# Mutating a minibinder against a Pseudonocardiaceae DUF3168 domain-containing protein

Target sequence: MNDSIDYARQVSQAVLDRLGDLSPPWQVLAVEEHVETAAPPPGLTMPNSLLVTIGGGDGSVQVYFSLDVPVDEATVATAGQIQDHAIEESVGAALPPCPGHRHPLSARLIDGVANWVCPHDATYHREPILPPD

Starting binder: SIPSPEELIEFIDEVIEMAEELAEEVKEETPPSAEYQVEELEEIIEKLKEIREEVEEADEEEREELYEEYQELVKKYWVIYQQHLIRLRRKRRR

Structure prediction before any mutation:
């Protein structure tokens, strides 16, 4: 549990660092166990995830970090959640910006590794969200 | 512990319906990550349909493998569903 909490915090912080200078700046405020209340689909007995609270000076948002899938898949999902909040709070800014374009990068798996990529052409731009161990 | 062939088919059909519904909701909401989420859901649905076709001819050992594949797909579906839930649970001014 502590290793997963540390990893989810590391992922969330790396995402915030890549998004750049939000105003006010966002910080990871908490990472804690999540108790899910929504009914799971058949065959999934207990969804297992962490709840990450992220905030600036006057508010916070929450995102999930999955413990049920490989860590790079969880990273992509958490990165997308943080990105969605950031873009909405900035009234549609392209965060993180795709170089030379007016649209944001997308979080995706490339060969099993979480990357920020150009959504139209991953060969144009890709960068790891976190370096692999 | 593993479901019968009929039960596994019912599980698969239910998750396909859930994934199709989620894909439509994501398309309506159009978060920045919508395109990726829909692509992933469509891939999950395609793979579930493949498993569904194999179940009827599978022996028990093969059905165990198909059920494990089903469970991995359901976990991926749930990750996307949670992303949708977080958006619904936020009190937004929309």
């Amino acid at each position: 549990m502590n290793d997963s909490i540390d990893y989810a915090r590391q992922v969330s912080q790396a995402v915030l660092d890549r998004l750049g200078d939000l105003s006010p700046p966002w910080q990871v405020l908490a990472v804690e166990e999540h108790v899910e209340t929504a009914a799971p689909p058949p065959g999934l007995t207990m969804p297992n995830s962490l709840l990450v609270t992220i905030g600036g000076g006057d508010g916070s948002v929450q995102v999930y970090f999955s413990l049920d899938v490989p860590v790079d898949e969880a990273t992509v999902a958490t990165a997308g959640q943080i990105q969605d909040h950031a873009i909405e709070e900035s009234v549609g800014a392209a965060l993180p910006p795709c170089p030379g374009h007016r649209h944001p990068l997308s979080a995706r798996l490339i060969d099993g590794v979480a990357n920020w990529v150009c959504p139209h052409d991953a060969t144009y731009h890709r960068e790891p969200i976190l370096p692999p161990d | 512990s593993i479901p019968s062939p009929e039960e596994l088919i019912e599980f698969i059909d239910e998750v396909i319906e859930m994934a199709e519904e989620l894909a439509e909701e994501v398309k309506e909401e159009t978060p920045p990550s919508a395109e990726y989420q829909v692509e992933e859901l469509e891939e999950i649905i395609e793979k579930l349909k493949e498993i569904r076709e194999e179940v009827e001819e599978a022996d028990e050992e093969e059905r165990e493998e198909l059920y494990e594949e089903y469970q991995e797909l359901v976990k991926k579906y749930w990750v996307i569903y949670q992303q949708h839930l977080i958006r619904l649970r936020r009190k937004r001014r929309r």

All structures and binding outcomes here were predicted by a computer model, not measured.

## p.Pro32Lys and p.Val79Trp

The binder's loop residue Pro32 lay against target Asp84 and Ile87, and its Val79, in helix 3, against target Val69. The mutant was predicted to be strongly affinity-reducing, so the starting design remained the incumbent, the best so far. The model could no longer place the binder reliably. Tryptophan may have overfilled a valine-sized space, but the lysine could also have been responsible.

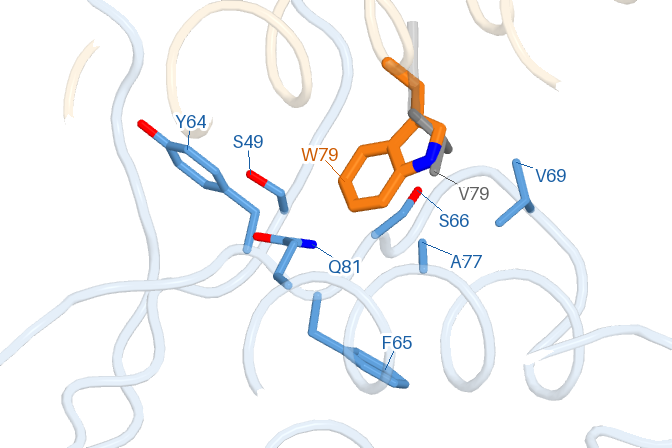
Binder p.Val79Trp near target Tyr64, Val69 and Gln81, with the old side chain gray, the new one orange and target residues blue. Only one of the repeated predictions is pictured each time, with dashes for its possible hydrogen bonds; a bond that most other predictions lack is treated as absent in the text.

## p.Arg92Lys and p.Arg94His

Neither of these C-terminal binder arginines had a persistent target contact. Predicted binding was flat against the incumbent. The replacements found no lasting partners either, which probably explained the indifference.

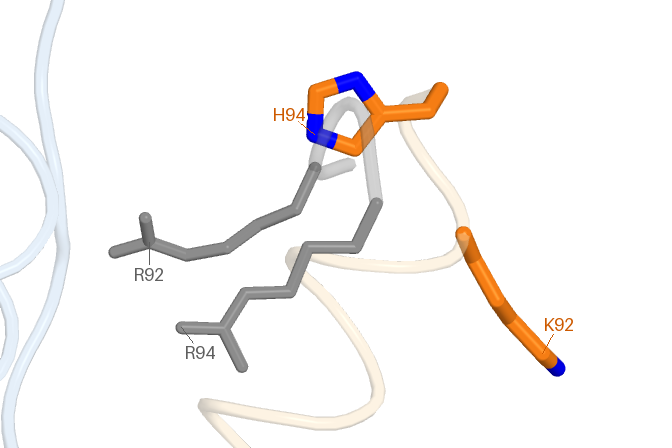
Binder p.Arg92Lys and p.Arg94His, with the old binder overlaid on the new pose and no target residue near enough to draw.

## p.Pro31Tyr and p.Pro32His

In the binder's loop, Pro31 grazed target Asp84, while Pro32 rested on Asp84 and Ile87. The modelled interface was likely better, and this mutant became the incumbent.

Tyr31 packed against target Asp84. His32 lay on target Gln83, Ile87 and Pro104 and hydrogen-bonded to Ser106 and the Leu105 backbone, while its own backbone bonded to Asp84. Elsewhere, binder Gln82 gained a hydrogen bond to target Glu36, and binder Arg89 lost one to target Tyr64. Replacing proline frees a backbone NH, and the larger rings covered more surface. Both effects plausibly helped, though neither mutation was tested alone.

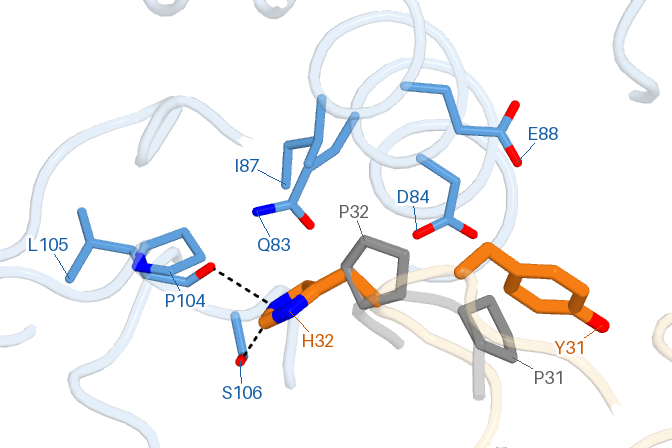
Binder p.Pro31Tyr and p.Pro32His beside target Asp84, Ile87, Pro104 and Ser106.

## p.Phe11Met and p.Lys75Tyr

Binder Phe11, in helix 1, touched target Pro42, and binder Lys75, in helix 3, touched target Leu44 and Asp68. The pair was predicted to be affinity-reducing and was dropped. Both replacements kept the same partners, so the contacts did not explain the decline. Removing a positive charge near the acidic Asp68 was one possible cause.

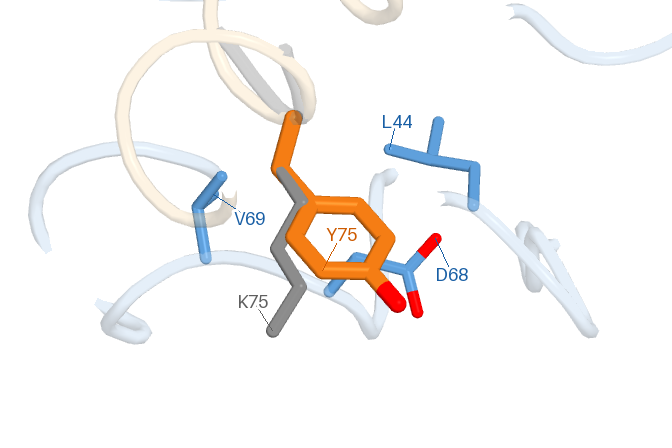
Binder p.Lys75Tyr beside target Leu44, Asp68 and Val69.

## p.Glu14Phe and p.Arg89Tyr

Binder Glu14 packed on target Pro42, while binder Arg89 only brushed target Glu36, Thr37 and Tyr64. Computed binding stayed level with the incumbent's. Phe14 still met Pro42, Tyr89 had no stable partner, and binder Met18 left target Pro41. A ring can stack well on proline, but this pairing brought no evident net benefit.

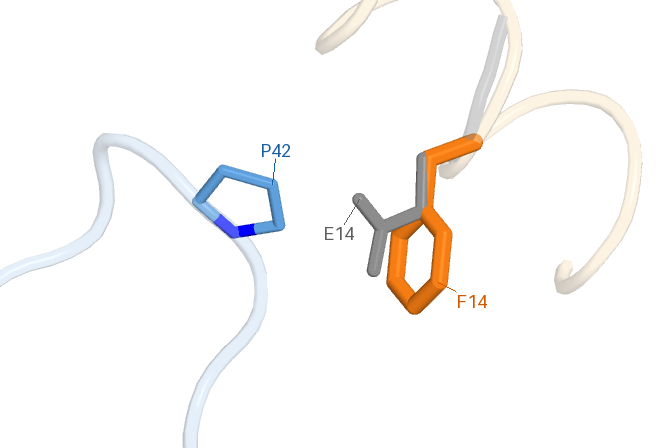
Binder p.Glu14Phe next to target Pro42.

## p.Ser33Trp and p.Tyr70Ile

Binder Ser33, in helix 2, hydrogen-bonded to target Asp84 through both backbone and side chain. Binder Tyr70, in helix 3, packed on target Pro42 and bonded to its backbone. The modelled interface was likely far worse, and the mutant was discarded.

Trp33 reached target Val76 and Gly80 but kept only the backbone bond to Asp84, and Ile70 lost touch with the target. Binder His32 lost its bonds to target Leu105 and Ser106, and binder Gln71 its bond to target Gly43, although binder Arg89 regained target Tyr64. Polar contacts thus weakened at two separate patches, and either loss might have been costly.

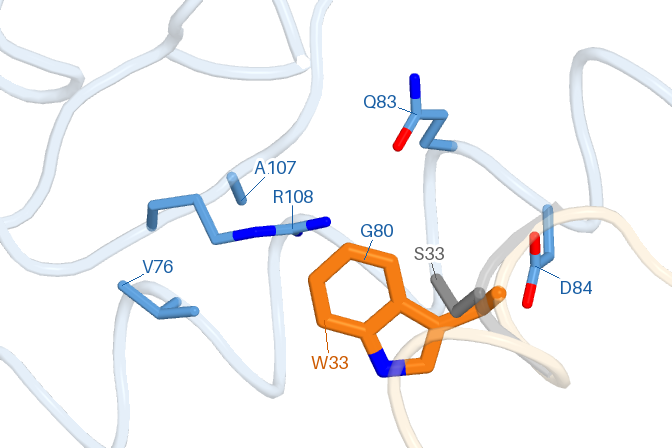
Binder p.Ser33Trp among target Val76, Gly80, Asp84 and Arg108.

## p.Met18Ile and p.Ser33His

Binder Met18, in helix 1, rested on target Pro41, and binder Ser33 held target Asp84. The predicted effect was affinity-neutral. Ile18 scarcely reached Pro41. His33, unlike tryptophan, preserved both bonds to Asp84, and it added packing on target Gly80 and a bond to the target Ala107 backbone. Neighboring binder His32, however, lost its contact with target Gln83 and its backbone bond to Asp84, so gains and losses may have cancelled.

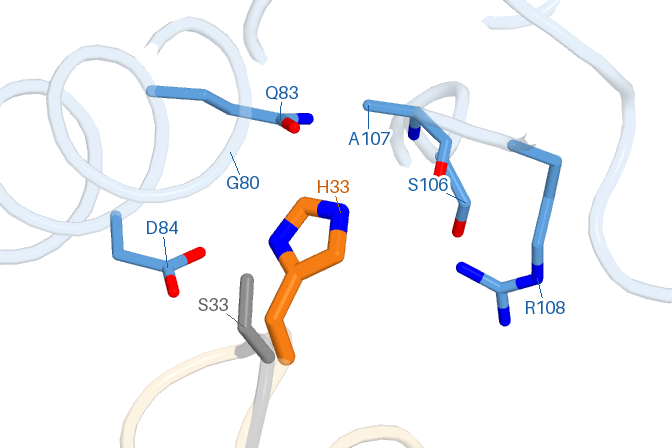
Binder p.Ser33His near target Gly80, Asp84 and Ala107.

## p.Tyr31Phe and p.Gln71Ser

Binder Tyr31 leaned on target Asp84, and binder Gln71 hydrogen-bonded to the backbone of target Gly43. Predicted binding moved neither up nor down. Phe31 kept the packing, the shorter Ser71 made no regular contact, and binder His32 lost its bond to target Leu105. The tyrosine hydroxyl and the Gly43 bond both appeared dispensable.

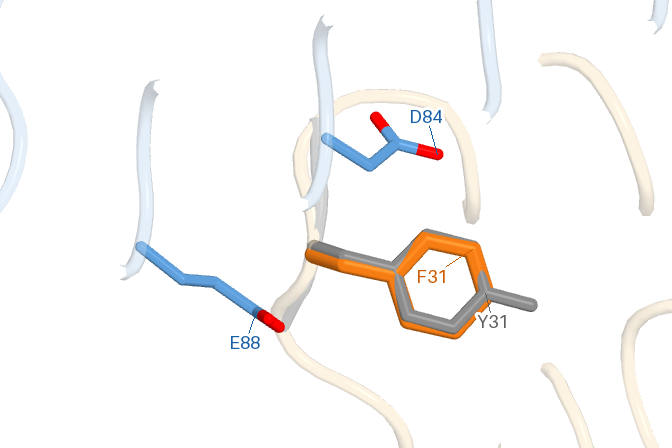
Binder p.Tyr31Phe beside target Asp84 and Glu88.

## p.Gln83Ala and p.Ile86Val

In binder helix 3, Gln83 contacted target Gln81, and Ile86 lay on the target's strand residues Gln62 and Tyr64. The modelled interface was likely better than the incumbent's, and both mutations were carried forward.

Ala83 still touched Gln81, while Val86 sat on target Val63 and Tyr64. Binder Arg87 gained packing on target Asp84 and binder Arg89 bonded to Tyr64 again, though binder Gln82 lost its bond to target Glu36. Smaller side chains may have let the helix settle more snugly, with alanine also favoring helical structure. Their separate contributions were unresolved.

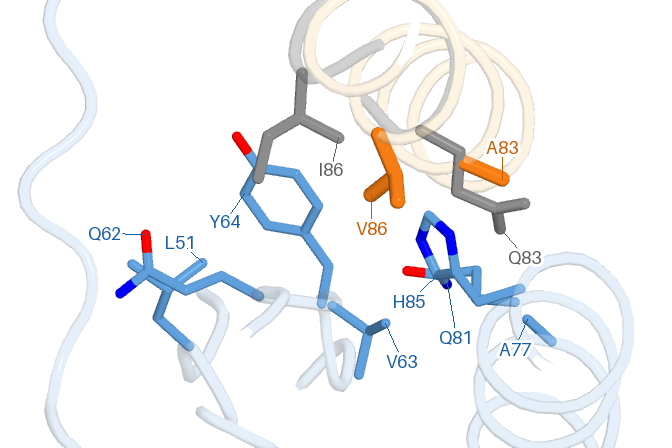
Binder p.Gln83Ala and p.Ile86Val facing target Gln62, Val63, Tyr64 and Gln81.

## p.Tyr67Phe and p.Lys76Arg

In binder helix 3, Tyr67 hydrogen-bonded to the target Gly43 backbone, and Lys76 formed a salt bridge with target Glu73. The model called the mutant affinity-neutral. Phe67, lacking the hydroxyl, simply packed on Gly43, and Arg76 kept the bridge. Binder Met18 and Tyr77 left target Pro41 while binder Gln71 met target Leu44, suggesting that this target loop accepted some rearrangement.

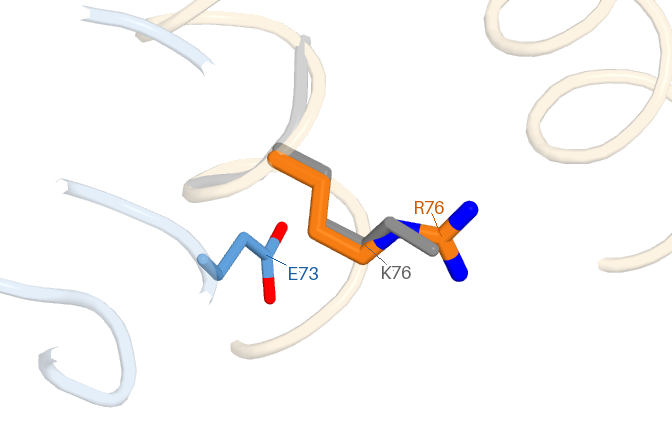
Binder p.Lys76Arg beside target Glu73.

## p.Glu14Gln and p.Tyr67Phe

Binder Glu14 touched target Pro42, and binder Tyr67 bonded to target Gly43. Computed binding was flat. Gln14 stayed on Pro42, so the charge seemed unimportant, and Phe67 only skimmed Gly43. Binder Gln71 also lost its Gly43 bond, and packing shifted from target Pro41 toward Pro42 and Leu44, perhaps in compensation.

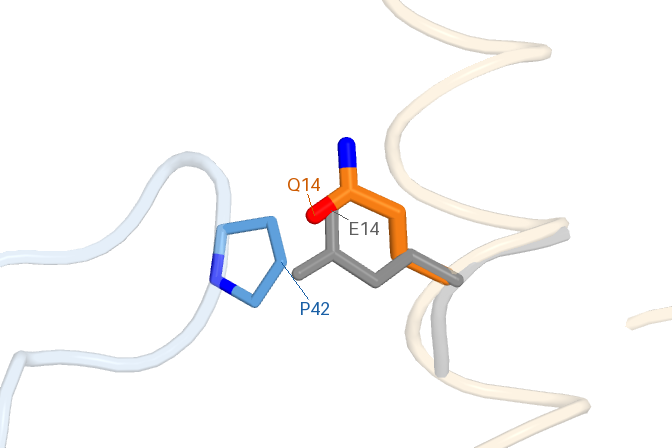
Binder p.Glu14Gln next to target Pro42.

## p.Lys76Arg and p.Arg93Ser

Binder Lys76 paired with target Glu73, whereas binder Arg93 had no consistent partner. The modelled interface was likely equal to the incumbent's. Arg76 retained the salt bridge and added some packing on Glu73, and Ser93 remained unengaged. Either positive side chain apparently served at position 76.

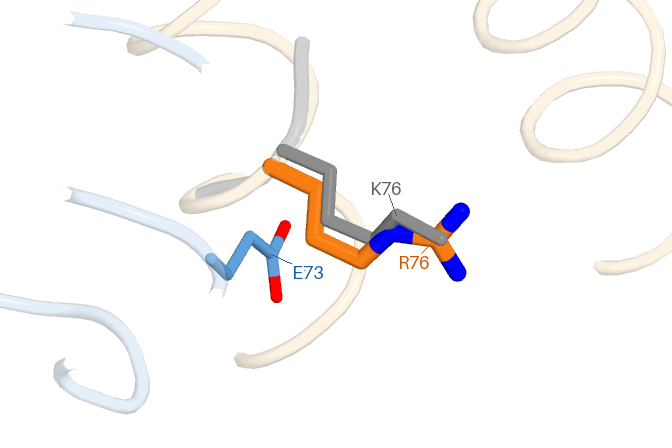
Binder p.Lys76Arg with target Glu73.

## p.Lys76Arg and p.Arg94Lys

Besides the bridge from binder Lys76 to target Glu73, this incumbent had one from binder Arg94 to target Glu88. Exchanging the residue types was predicted to be affinity-neutral. Both bridges survived, presumably because both charges did.

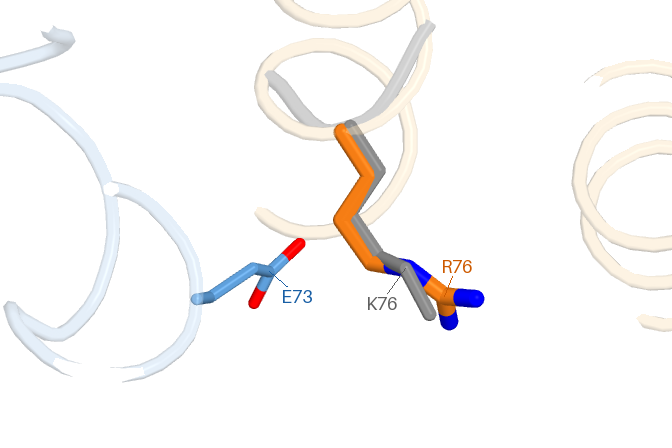
Binder p.Lys76Arg opposite target Glu73.

## p.Phe11Met and p.Tyr36Phe

Binder Phe11 covered target Pro42 and Gly43, and binder Tyr36, in helix 2, packed on target Arg108. Predicted binding held steady. Met11 kept only Pro42, and Phe36 stayed on Arg108, suggesting that the hydroxyl added little. Tolerance of Met11 here also cast suspicion on p.Lys75Tyr for the earlier decline, although the background had changed.

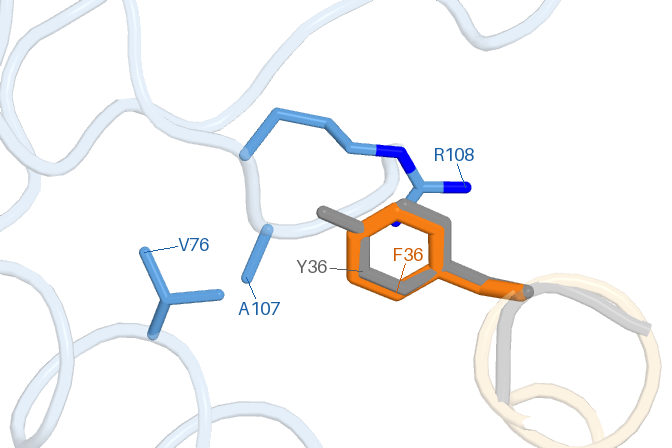
Binder p.Tyr36Phe near target Val76, Ala107 and Arg108.

## p.Phe11Tyr and p.Arg90Tyr

Binder Phe11 lay on target Pro42 and Gly43. Binder Arg90 packed on and hydrogen-bonded to target His85, and formed a salt bridge with target Glu89. The computed interface was likely on a par with the incumbent's. Tyr11 kept Pro42, while Tyr90 packed on His85 and hydrogen-bonded to Glu89. A neutral donor seemed able to stand in for the charge.

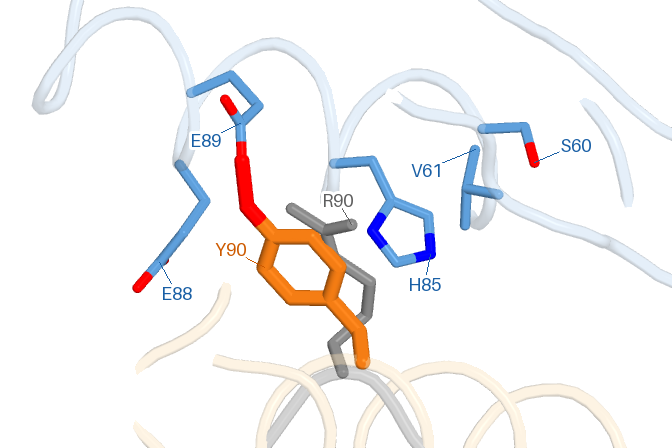
Binder p.Arg90Tyr beside target His85, Glu88 and Glu89.

## p.Glu14Asp and p.His32Phe

Binder Glu14 met target Pro42. Binder His32 lay on target Gln83, Ile87 and Pro104, with hydrogen bonds to Asp84, Leu105 and Ser106. The prediction was affinity-neutral. The shorter Asp14 hardly reached Pro42. Phe32 kept the packing and the backbone bond to Asp84, and rested against Leu105 and Ser106 without bonding. A ring and a free backbone NH therefore looked more important than histidine's polarity.

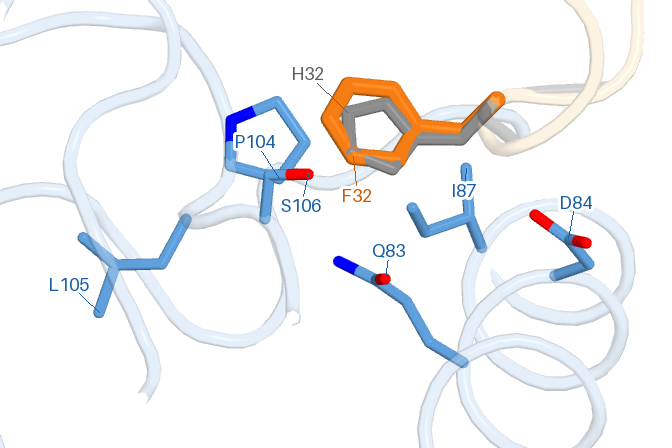
Binder p.His32Phe among target Gln83, Ile87, Pro104, Leu105 and Ser106.

## p.Phe11Met and p.Arg89Trp

Binder Phe11 contacted target Pro42 and Gly43, while binder Arg89 packed on and bonded to target Tyr64. Modelled binding was essentially unchanged. Met11 again held Pro42, Trp89 merely grazed target Gln62, and binder Lys75 left target Leu44. As with tyrosine at position 89, the result suggested that the arginine contributed little.

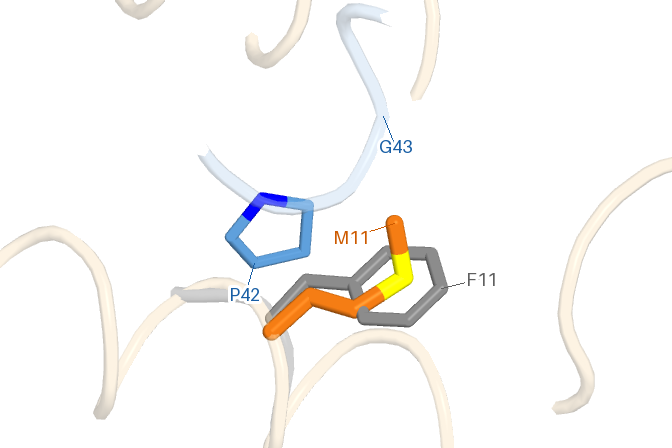
Binder p.Phe11Met beside target Pro42 and Gly43.

## p.Tyr31Lys and p.Arg87Asn

Binder Tyr31 and Arg87 both packed on target Asp84, and Arg87 also formed a salt bridge with target Glu88. The predicted interface likely matched the incumbent's. Lys31 kept the packing, Asn87 disengaged, and binder Arg90 traded its bridge to target Glu89 for packing on Glu88. Position 31 apparently needed no ring, and the new lysine may have offset the charge lost near this acidic patch.

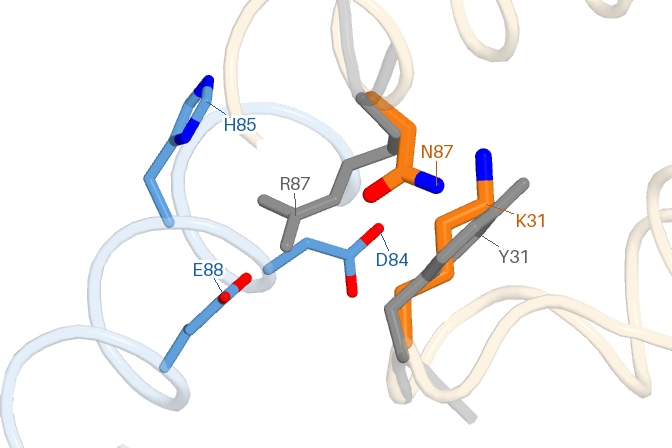
Binder p.Tyr31Lys and p.Arg87Asn near target Asp84, His85 and Glu88.

## The best design

Final binder: SIPSPEELIEFIDEVIEMAEELAEEVKEETYHSAEYQVEELEEIIEKLKEIREEVEEADEEEREELYEEYQELVKKYWVIYQAHLVRLRRKRRR

This design carried p.Pro31Tyr, p.Pro32His, p.Gln83Ala and p.Ile86Val. It was predicted to bind far better than the starting design, with a confidently modelled interface.

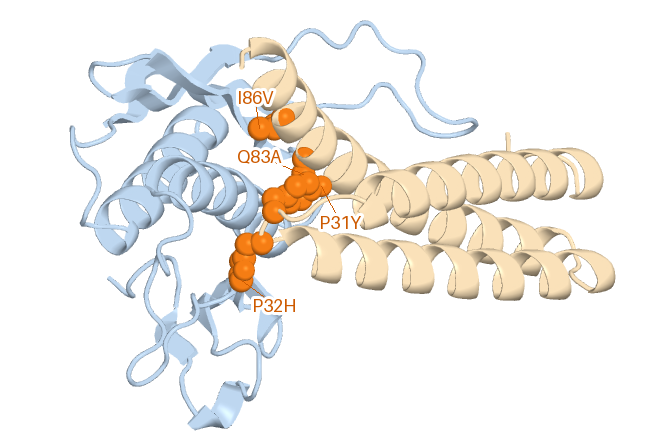
The final complex, with the target pale blue, the binder pale orange and side chains differing from the start as orange spheres.

## What the target wants from a binder

Around target Asp84, Ile87 and Pro104, the predictions favored a ring at binder position 32, either histidine or phenylalanine, with a backbone free to bond to Asp84. Binder position 33 suited serine or histidine, both able to add a side-chain bond to Asp84, while position 31 accepted tyrosine, phenylalanine or lysine.

Along binder helix 3, they favored the small Ala83 and Val86 pair against target Gln81, Val63 and Tyr64. The best design also retained binder Tyr70, Val74, Tyr77 and Trp78 against the target's proline-rich loop, binder Val79 on target Val69, and binder Gln82 bonded to target Ser49. Of these, only Tyr70 and Val79 were mutated. Lysine or arginine at binder position 76 complemented target Glu73, and binder positions 11, 14, 89 and 92 to 94 were permissive.

The predictions argued most strongly against p.Pro32Lys with p.Val79Trp and p.Ser33Trp with p.Tyr70Ile, and also against p.Phe11Met with p.Lys75Tyr. Because these came in pairs, avoiding tryptophan at binder positions 33 and 79 and preserving Tyr70 and Lys75 remained cautious inferences.